# Editing a minibinder against a DUF664 domain-containing protein

The surface covered by this binder lies on a DUF664 domain-containing protein from Actinomycetota. It joins a loop rich in nonpolar side chains to helices bearing tryptophans, histidines and glutamates, with arginines nearby.

Target sequence: MTITLDDFEVFCRRSFDGVLAVVDRLGDELINQHPPHTGGSTPYALVTHILGACEWWVGHMVAGDESHRVRSDEFAASGSVAELHAAIADWLAQLTDRRPVLAAATELTEIPKTQIPLAGEWTVGAALIHAYEELAQHLGHLEVTADLLLANR

Starting binder, 86 residues: MTQKELKKKLKLHLDFYKIFGPGDSVDGDYRIAFKEFLAEFRKVLGSKASKKTLDYADQLQEQLDNNEPLDEELIEKWYEEFKKDD

This is the structural model for those sequences.
């Protein structure tokens, strides 16, 4: 049994649609605010982190593109709803453009331990599934964060 | 594994941890690999490393043993001190 790139893209796009729906609800007024009483990340920072994680696993680890990711910069990021729409649209366009490189990678190809210091077998397929895991997990995180901000406005 | 290779591998652990940090979904797999690295570090160097380098390694081992989140700053201090060792 094999998971297809079509399935991967459909589920990524569905989750990013969810992200966009949440940031649209919050608007520019709330997306740069920390949830009350938690010290948690702002919605803008969470979306920036989602994009960073997806780019690192899909773009860097699987597609072989150079990475300049700095995680702490993601959690310090701020900006507008329009900027998040553009960033997500750009990443999804890059995902589509990467299809030939991703299709050429075999899902059973091991990622060398010289590249990741993680226990277990990490394959190209595992990296793609993990990118989706990060996206979906943080979408849930974003939804709860948004609920807190909206309830406290 | 040589001392130089250990420094390179510690750098890999530090750089990766700066990207993902504690509480990330891969933290469990990272902690297992880090524990194995600490064991290899002690096997290769034992008492050859400076006391300060060994003290940082001991503190990180204690965090693992107590099921505490690994402290990124402590990993960085360990690497910076280990770099000074010849």
């Amino acid at each position: 049994m094999t998971i297809t790139l079509d399935d991967f893209e459909v589920f990524c796009r569905r989750s990013f649609d969810g992200v966009l729906a949440v940031v649209d609800r919050l608007g520019d007024e709330l997306i740069n605010q920390h949830p009350p009483h938690t010290g948690g990340s702002t919605p803008y920072a969470l979306v920036t982190h989602i994009l960073g994680a997806c780019e690192w696993w899909v773009g860097h680890m699987v597609a072989g593109d150079e990475s300049h990711r700095v995680r702490s910069d993601e959690f310090a990021a701020s900006g507008s709803v329009a900027e998040l729409h553009a960033a997500i649209a750009d990443w999804l366009a890059q995902l589509t453009d990467r299809r030939p490189v991703l299709a050429a990678a075999t899902e059973l190809t091991e990622i060398p331990k010289t590249q990741i210091p993680l226990a277990g077998e990490w394959t190209v397929g595992a990296a793609l599934i993990h990118a989706y895991e990060e996206l979906a997990q943080h979408l849930g995180h974003l939804e709860v964060t948004a609920d807190l901000l909206l309830a406290n406005r | 594994m040589t001392q130089k290779e250990l420094k390179k591998k510690l750098k890999l652990h530090l750089d990766f941890y700066k990207i993902f940090g504690p509480g990330d979904s891969v933290d469990g797999d990272y902690r297992i690999a880090f524990k194995e690295f600490l064991a290899e570090f002690r096997k290769v160097l034992g008492s050859k490393a400076s006391k300060k380098t060994l003290d940082y390694a001991d503190q990180l081992q204690e965090q693992l043993d107590n099921n505490e989140p690994l402290d990124e700053e402590l990993i960085e201090k360990w690497y910076e001190e280990f770099k000074k060792d010849d």

All structures and binding changes here are computed predictions, not observations. The binder meets the target through its first two helices and the loop between them. Each mutant is made from the best design so far, called the parent, and compared with it.

1. Should we expect L12→N + A33→G to keep, gain or lose binding? It is predicted to lose a great deal. In the parent, L12 on the first helix rests against target T114, Q115 and P117, while A33 on the second touches target L118. The mutant cannot be placed reliably on the target. Both edits remove nonpolar surface facing the same target loop, and glycine may also loosen the helix, but their effects cannot be separated.

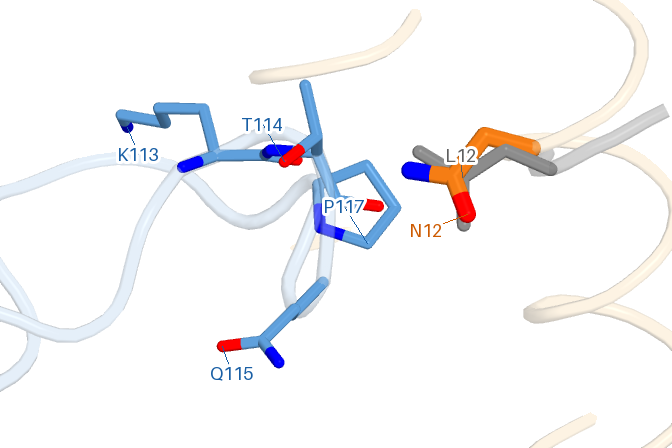
L12→N beside target K113, T114, Q115 and P117, with the old side chain gray, the new one orange and target residues blue. The close-ups each come from a single predicted structure, whose polar contacts are dashed; only those that persist from model to model count as bonds in the text.

2. Is K9→M worse at binding than the parent? No, it is predicted to be better. The lysine, on the first helix, has no lasting contact with the target, whereas methionine lies against target T114. A flexible, uncharged side chain plausibly suits that threonine's methyl group. Other contacts adjust too: binder L12 trades target T114 for I116, binder F20 reaches target A53, and a backbone hydrogen bond to target R71 passes from binder I19 to K18. This mutant becomes the parent.

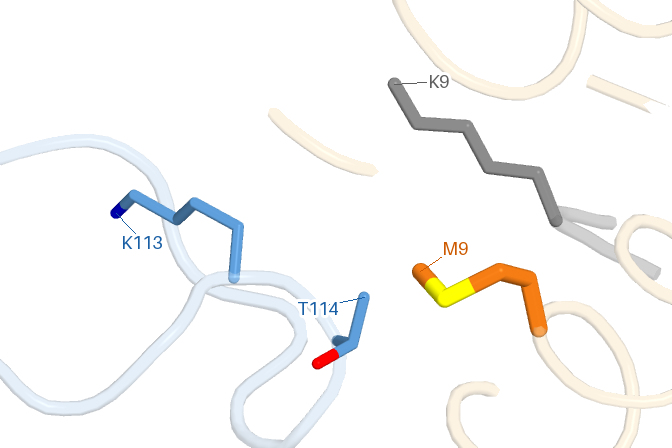
K9→M beside target K113 and T114.

3. True or false: would G21→D + A33→S raise affinity? False; predicted affinity falls sharply. In the binder's loop, G21 only grazes target R71, and aspartate makes a salt bridge to it. Binder A33 sits against target P117 and L118; serine keeps the latter contact and hydrogen-bonds to the proline's backbone. Yet the binder shifts, losing the contacts of its M9, L12 and K18 with target T114, I116 and R71, respectively. The new polar bonds may not repay those losses.

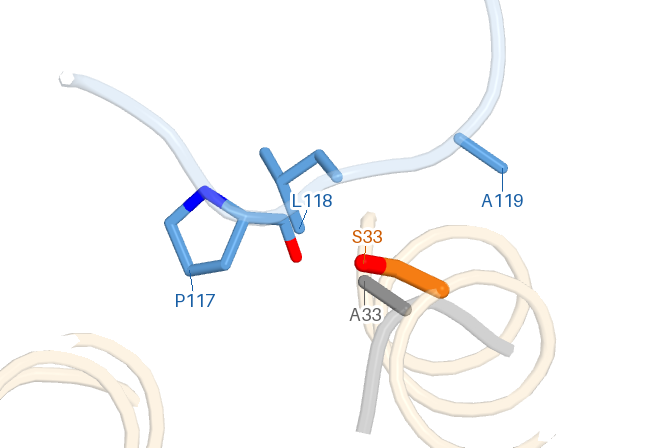
A33→S beside target P117, L118 and A119.

4. Would D27→E + A33→S disrupt binding? Yes, modelled binding is weaker. Position 27, on the binder's second helix, holds no steady contact as either acid. S33 again bonds to the backbone of target P117. Binder L12 slips from target I116 back to T114, and binder K18 and F20 lose their hold on target R71 and A53, respectively. Serine is common to both weakened mutants, suggesting that a hydroxyl suits this nonpolar spot poorly, though it is never tested alone.

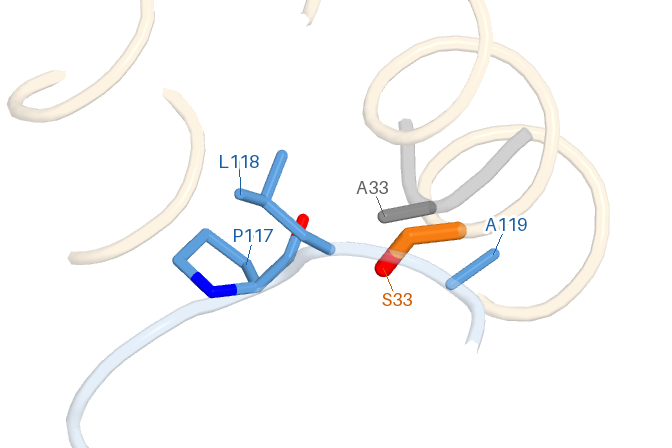
A33→S with target P117, L118 and A119 in view.

5. Does D24→F + D29→P impair binding? Yes, severely, according to the prediction. The parent's D24 sits in the loop near the like charge of target E134. Its D29, on the second helix, touches target L118 and A119 and makes a backbone-to-backbone hydrogen bond with the latter. No dependable arrangement emerges for the mutant. Proline lacks an amide hydrogen and could upset that bond or the helix, but the bulky phenylalanine could also be responsible.

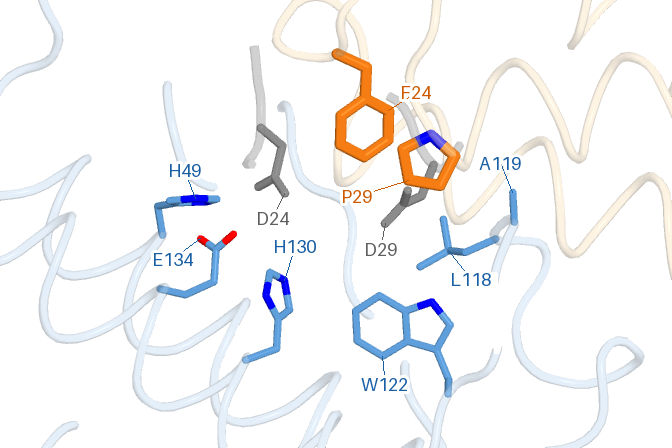
D24→F + D29→P with target H49, L118, A119, W122, H130 and E134.

6. How would you rate I19→V + F20→M for affinity: positive, negative or null? Positive, the prediction says. At the end of the first helix, valine keeps isoleucine's contacts with target W56 and R69. Next door in the loop, methionine retains the packing against target W57 and the backbone hydrogen bond to target R71, but gives up target A53 and W56. Binder D24 gains a hydrogen bond to target H130, binder L12 replaces M9 against target T114, and binder K18 loses its backbone bond. Slimmer side chains may let the loop settle better, though neither edit can be credited alone. Both are carried forward.

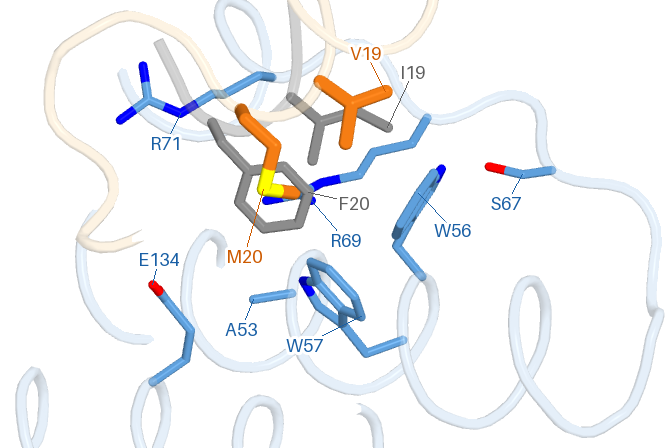
I19→V + F20→M among target A53, W56, W57, R69 and R71.

7. Will D24→L keep, gain or lose binding? A large loss is expected. Leucine removes a negative charge near target E134, which sounds attractive, but it forfeits the hydrogen bond to target H130 and finds no stable partner. Binder V26 also comes away from target L118, W122 and H130. The aspartate may help shape the loop so that the second helix starts in the proper place.

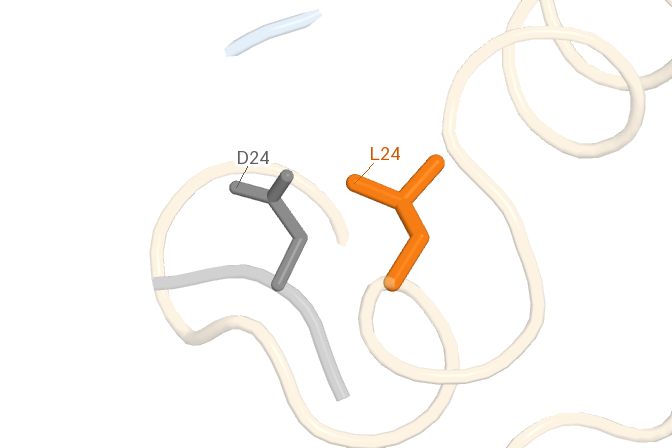
D24→L, with the old binder laid onto the new pose and no target residue near enough to draw.

8. Is H13→V a poorer binder than the parent? Yes, it is predicted to be far poorer. Histidine on the first helix lies against target P117, and with valine the binder has no well-defined placement. Flat rings pack well on proline. Valine is probably too short to do that job, and its branching is also less favorable in a helix.

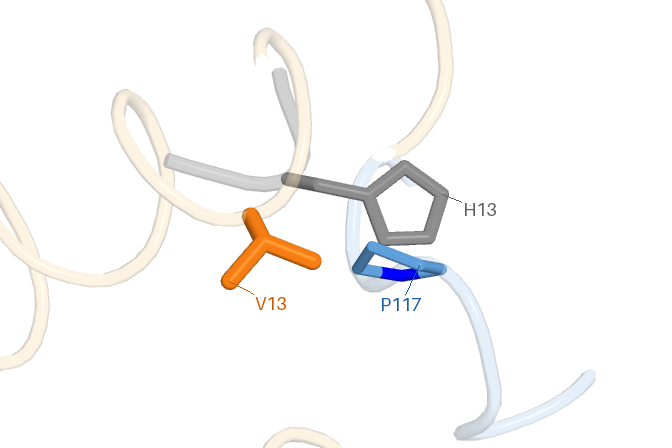
H13→V beside target P117.

9. Is it true that H13→V + M20→E boosts affinity? No; computed affinity drops steeply. These edits replace the ring against target P117 and put a charge where methionine meets target W57. The resulting complex is too uncertain to interpret. Since H13→V does comparable harm alone, we learn little about the glutamate.

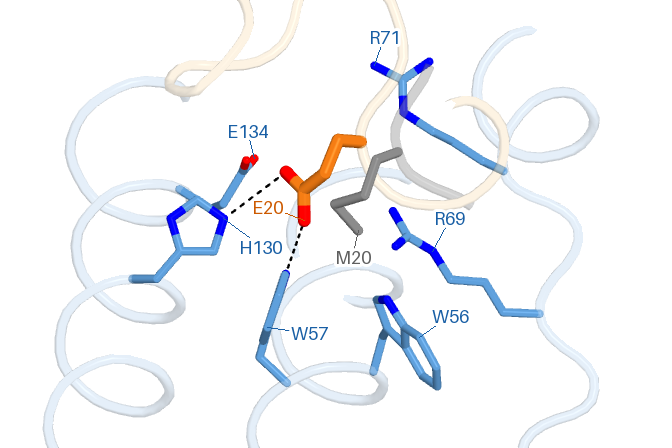
M20→E among target W56, W57, R69 and R71.

10. Would V26→F disturb binding? Yes, greatly, in the model. Valine, at the start of the second helix, nestles among target L118, W122 and H130. Phenylalanine keeps target L118 and H130 but exchanges W122 for W57, and binder D24 loses its hydrogen bond to target H130. The ring seems too large to fit without displacing its neighbors.

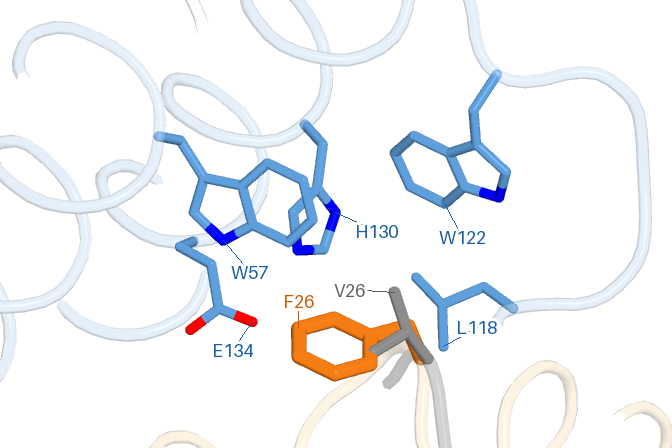
V26→F among target W57, L118, W122, H130 and E134.

11. Does M20→D impair binding? Yes, predicted binding declines. Aspartate forms a hydrogen bond to target W57 and a salt bridge with target R69, replacing methionine's packing on that tryptophan and the backbone bond to target R71. Stripping water from a charged group is costly, and the new bonds probably fail to cover both that cost and the lost contacts.

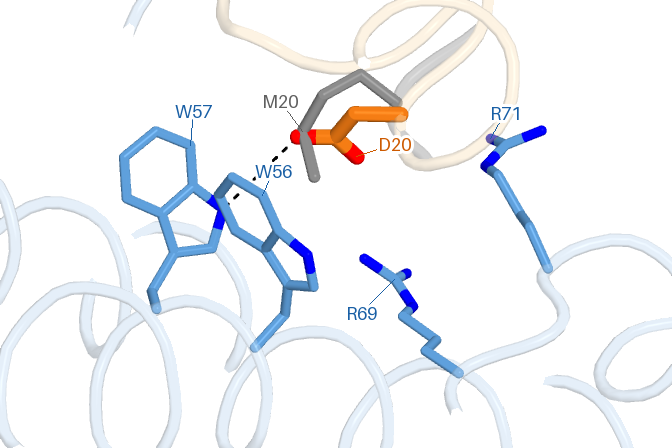
M20→D among target W56, W57, R69 and R71.

12. Is L12→V + D24→F positive, negative or null for affinity? Strongly negative, by prediction. Valine shortens the side chain that spans target T114, Q115 and P117, while phenylalanine removes the group that bonds to target H130. The mutant finds no convincing seat on the target, and this pair alone cannot tell us which edit matters more.

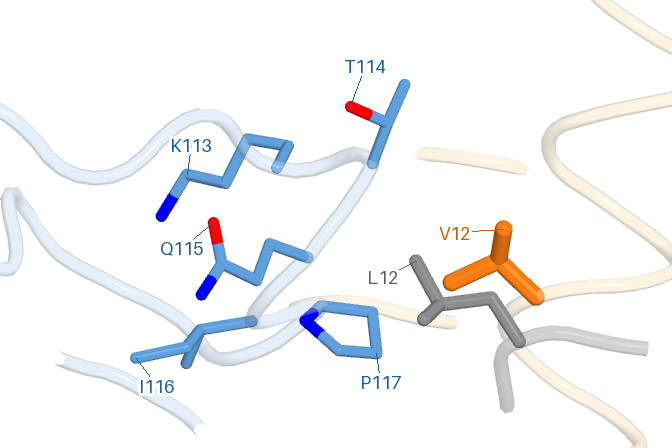
L12→V beside target K113, T114, Q115, I116 and P117.

13. What about D24→F by itself: is binding kept, gained or lost? A heavy loss is predicted, again without a trustworthy complex. This edit could therefore account for both earlier pairs containing it, leaving D29→P and L12→V unjudged. As with leucine, a greasy side chain appears unable to replace aspartate's bond to target H130 or its possible role in shaping the loop.

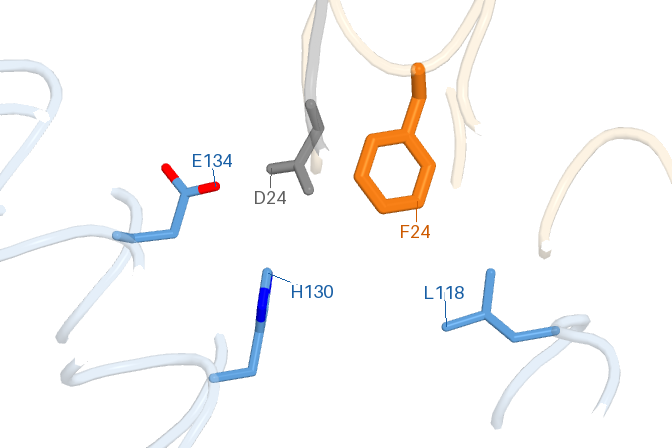
D24→F laid onto the earlier design's pose, with target L118, H130 and E134.

14. Does H13→N + Y30→V bind worse than the parent? Yes, it is computed to be much worse. Binder H13 touches target P117 from the first helix, and binder Y30 touches target P117 and L118 from the second. With both rings gone, the binder's position is uncertain. Lost packing around the proline is a reasonable explanation, although neither edit is isolated.

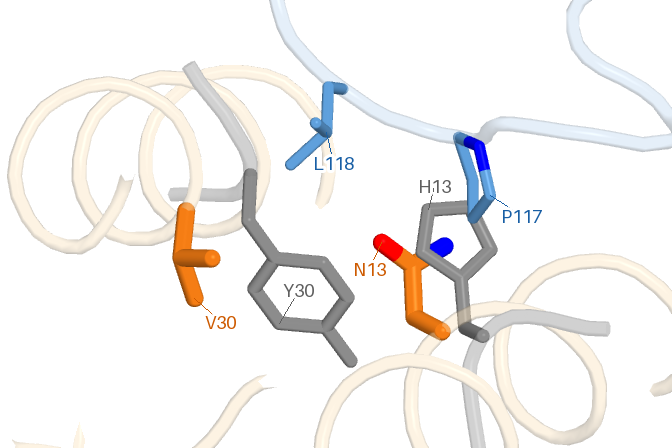
H13→N + Y30→V beside target P117 and L118.

15. True or false: does M20→F + S25→P increase affinity? False; expected affinity falls a long way. Phenylalanine adds target W56 to the contact with W57 but loses the backbone bond to target R71. In the binder's loop, proline presses on target H130, E133 and E134, which serine only brushes. Binder D24 swaps target H130 for a salt bridge with target R71, while binder F16 and Y30 leave target W57 and P117, respectively. Since earlier parents accommodate F20, a stiffened loop is a plausible cause, but an unproven one.

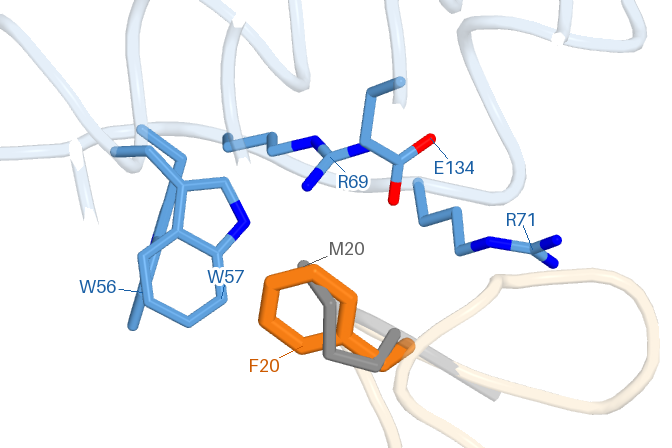
M20→F among target W56, W57, R69, R71 and E134.

16. Would H13→Y + G21→D disrupt binding? No, it enhances predicted binding. Tyrosine keeps a ring against target P117. Where glycine scarcely meets target R71, aspartate packs against it, forms a salt bridge with it and hydrogen-bonds to target H49 and H138, despite the nearby charge of target E134. Binder M9 regains target T114, binder D29 bonds to target W122 and binder A33 reaches target A119, although binder D24 loses its bond to target H130. G21→D fares poorly alongside A33→S in an earlier parent, so context seems to matter, and neither edit earns sole credit here. Both are kept.

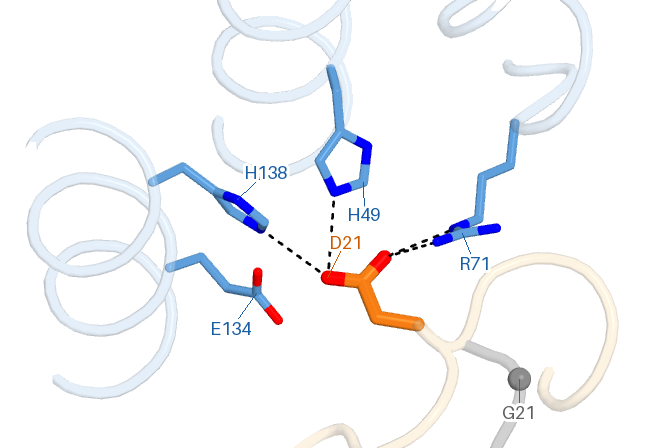
G21→D, with the old binder laid onto the new pose, among target H49, R71, E134 and H138.

The best design carries K9→M + H13→Y + I19→V + F20→M + G21→D. It is predicted to bind far better than the starting design, and its interface is modelled with confidence.

Final sequence: MTQKELKKMLKLYLDFYKVMDPGDSVDGDYRIAFKEFLAEFRKVLGSKASKKTLDYADQLQEQLDNNEPLDEELIEKWYEEFKKDD

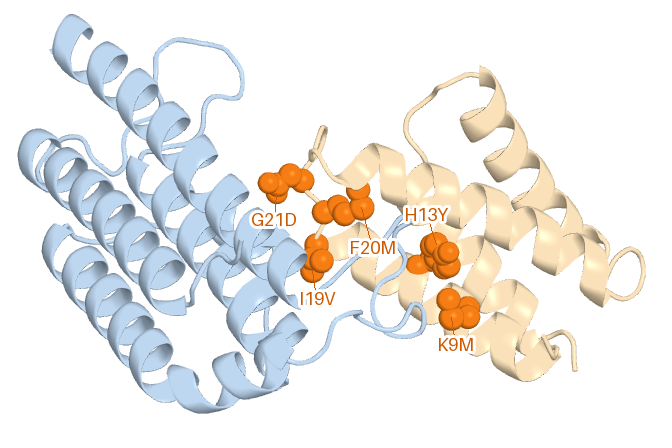
The whole final complex, with the target pale blue, the binder pale orange and side chains that differ from the start as orange spheres.

What, then, does this target want? Along the target loop from T114 to A119, the predictions favor nonpolar cover from the binder: methionine at 9, leucine at 12, rings at 13 and 30, and alanine at 33, with D29 adding hydrogen bonds. Of these, only 9 and 13 are tested singly. Over target W56 and W57, they favor the hydrophobic binder residues F16, V19 and M20, and beside target W122, a compact valine at binder position 26. Facing the target's histidines and R71, they favor a polar binder loop, with aspartate at 24 and, at least alongside Y13, at 21.

The predictions argue most clearly against large hydrophobic residues at binder position 24, phenylalanine at 26, valine at 13 and aspartate at 20, and more tentatively against serine at 33 and proline at 25. They tend to favor a new hydrogen bond or salt bridge only when most of the surrounding packing survives.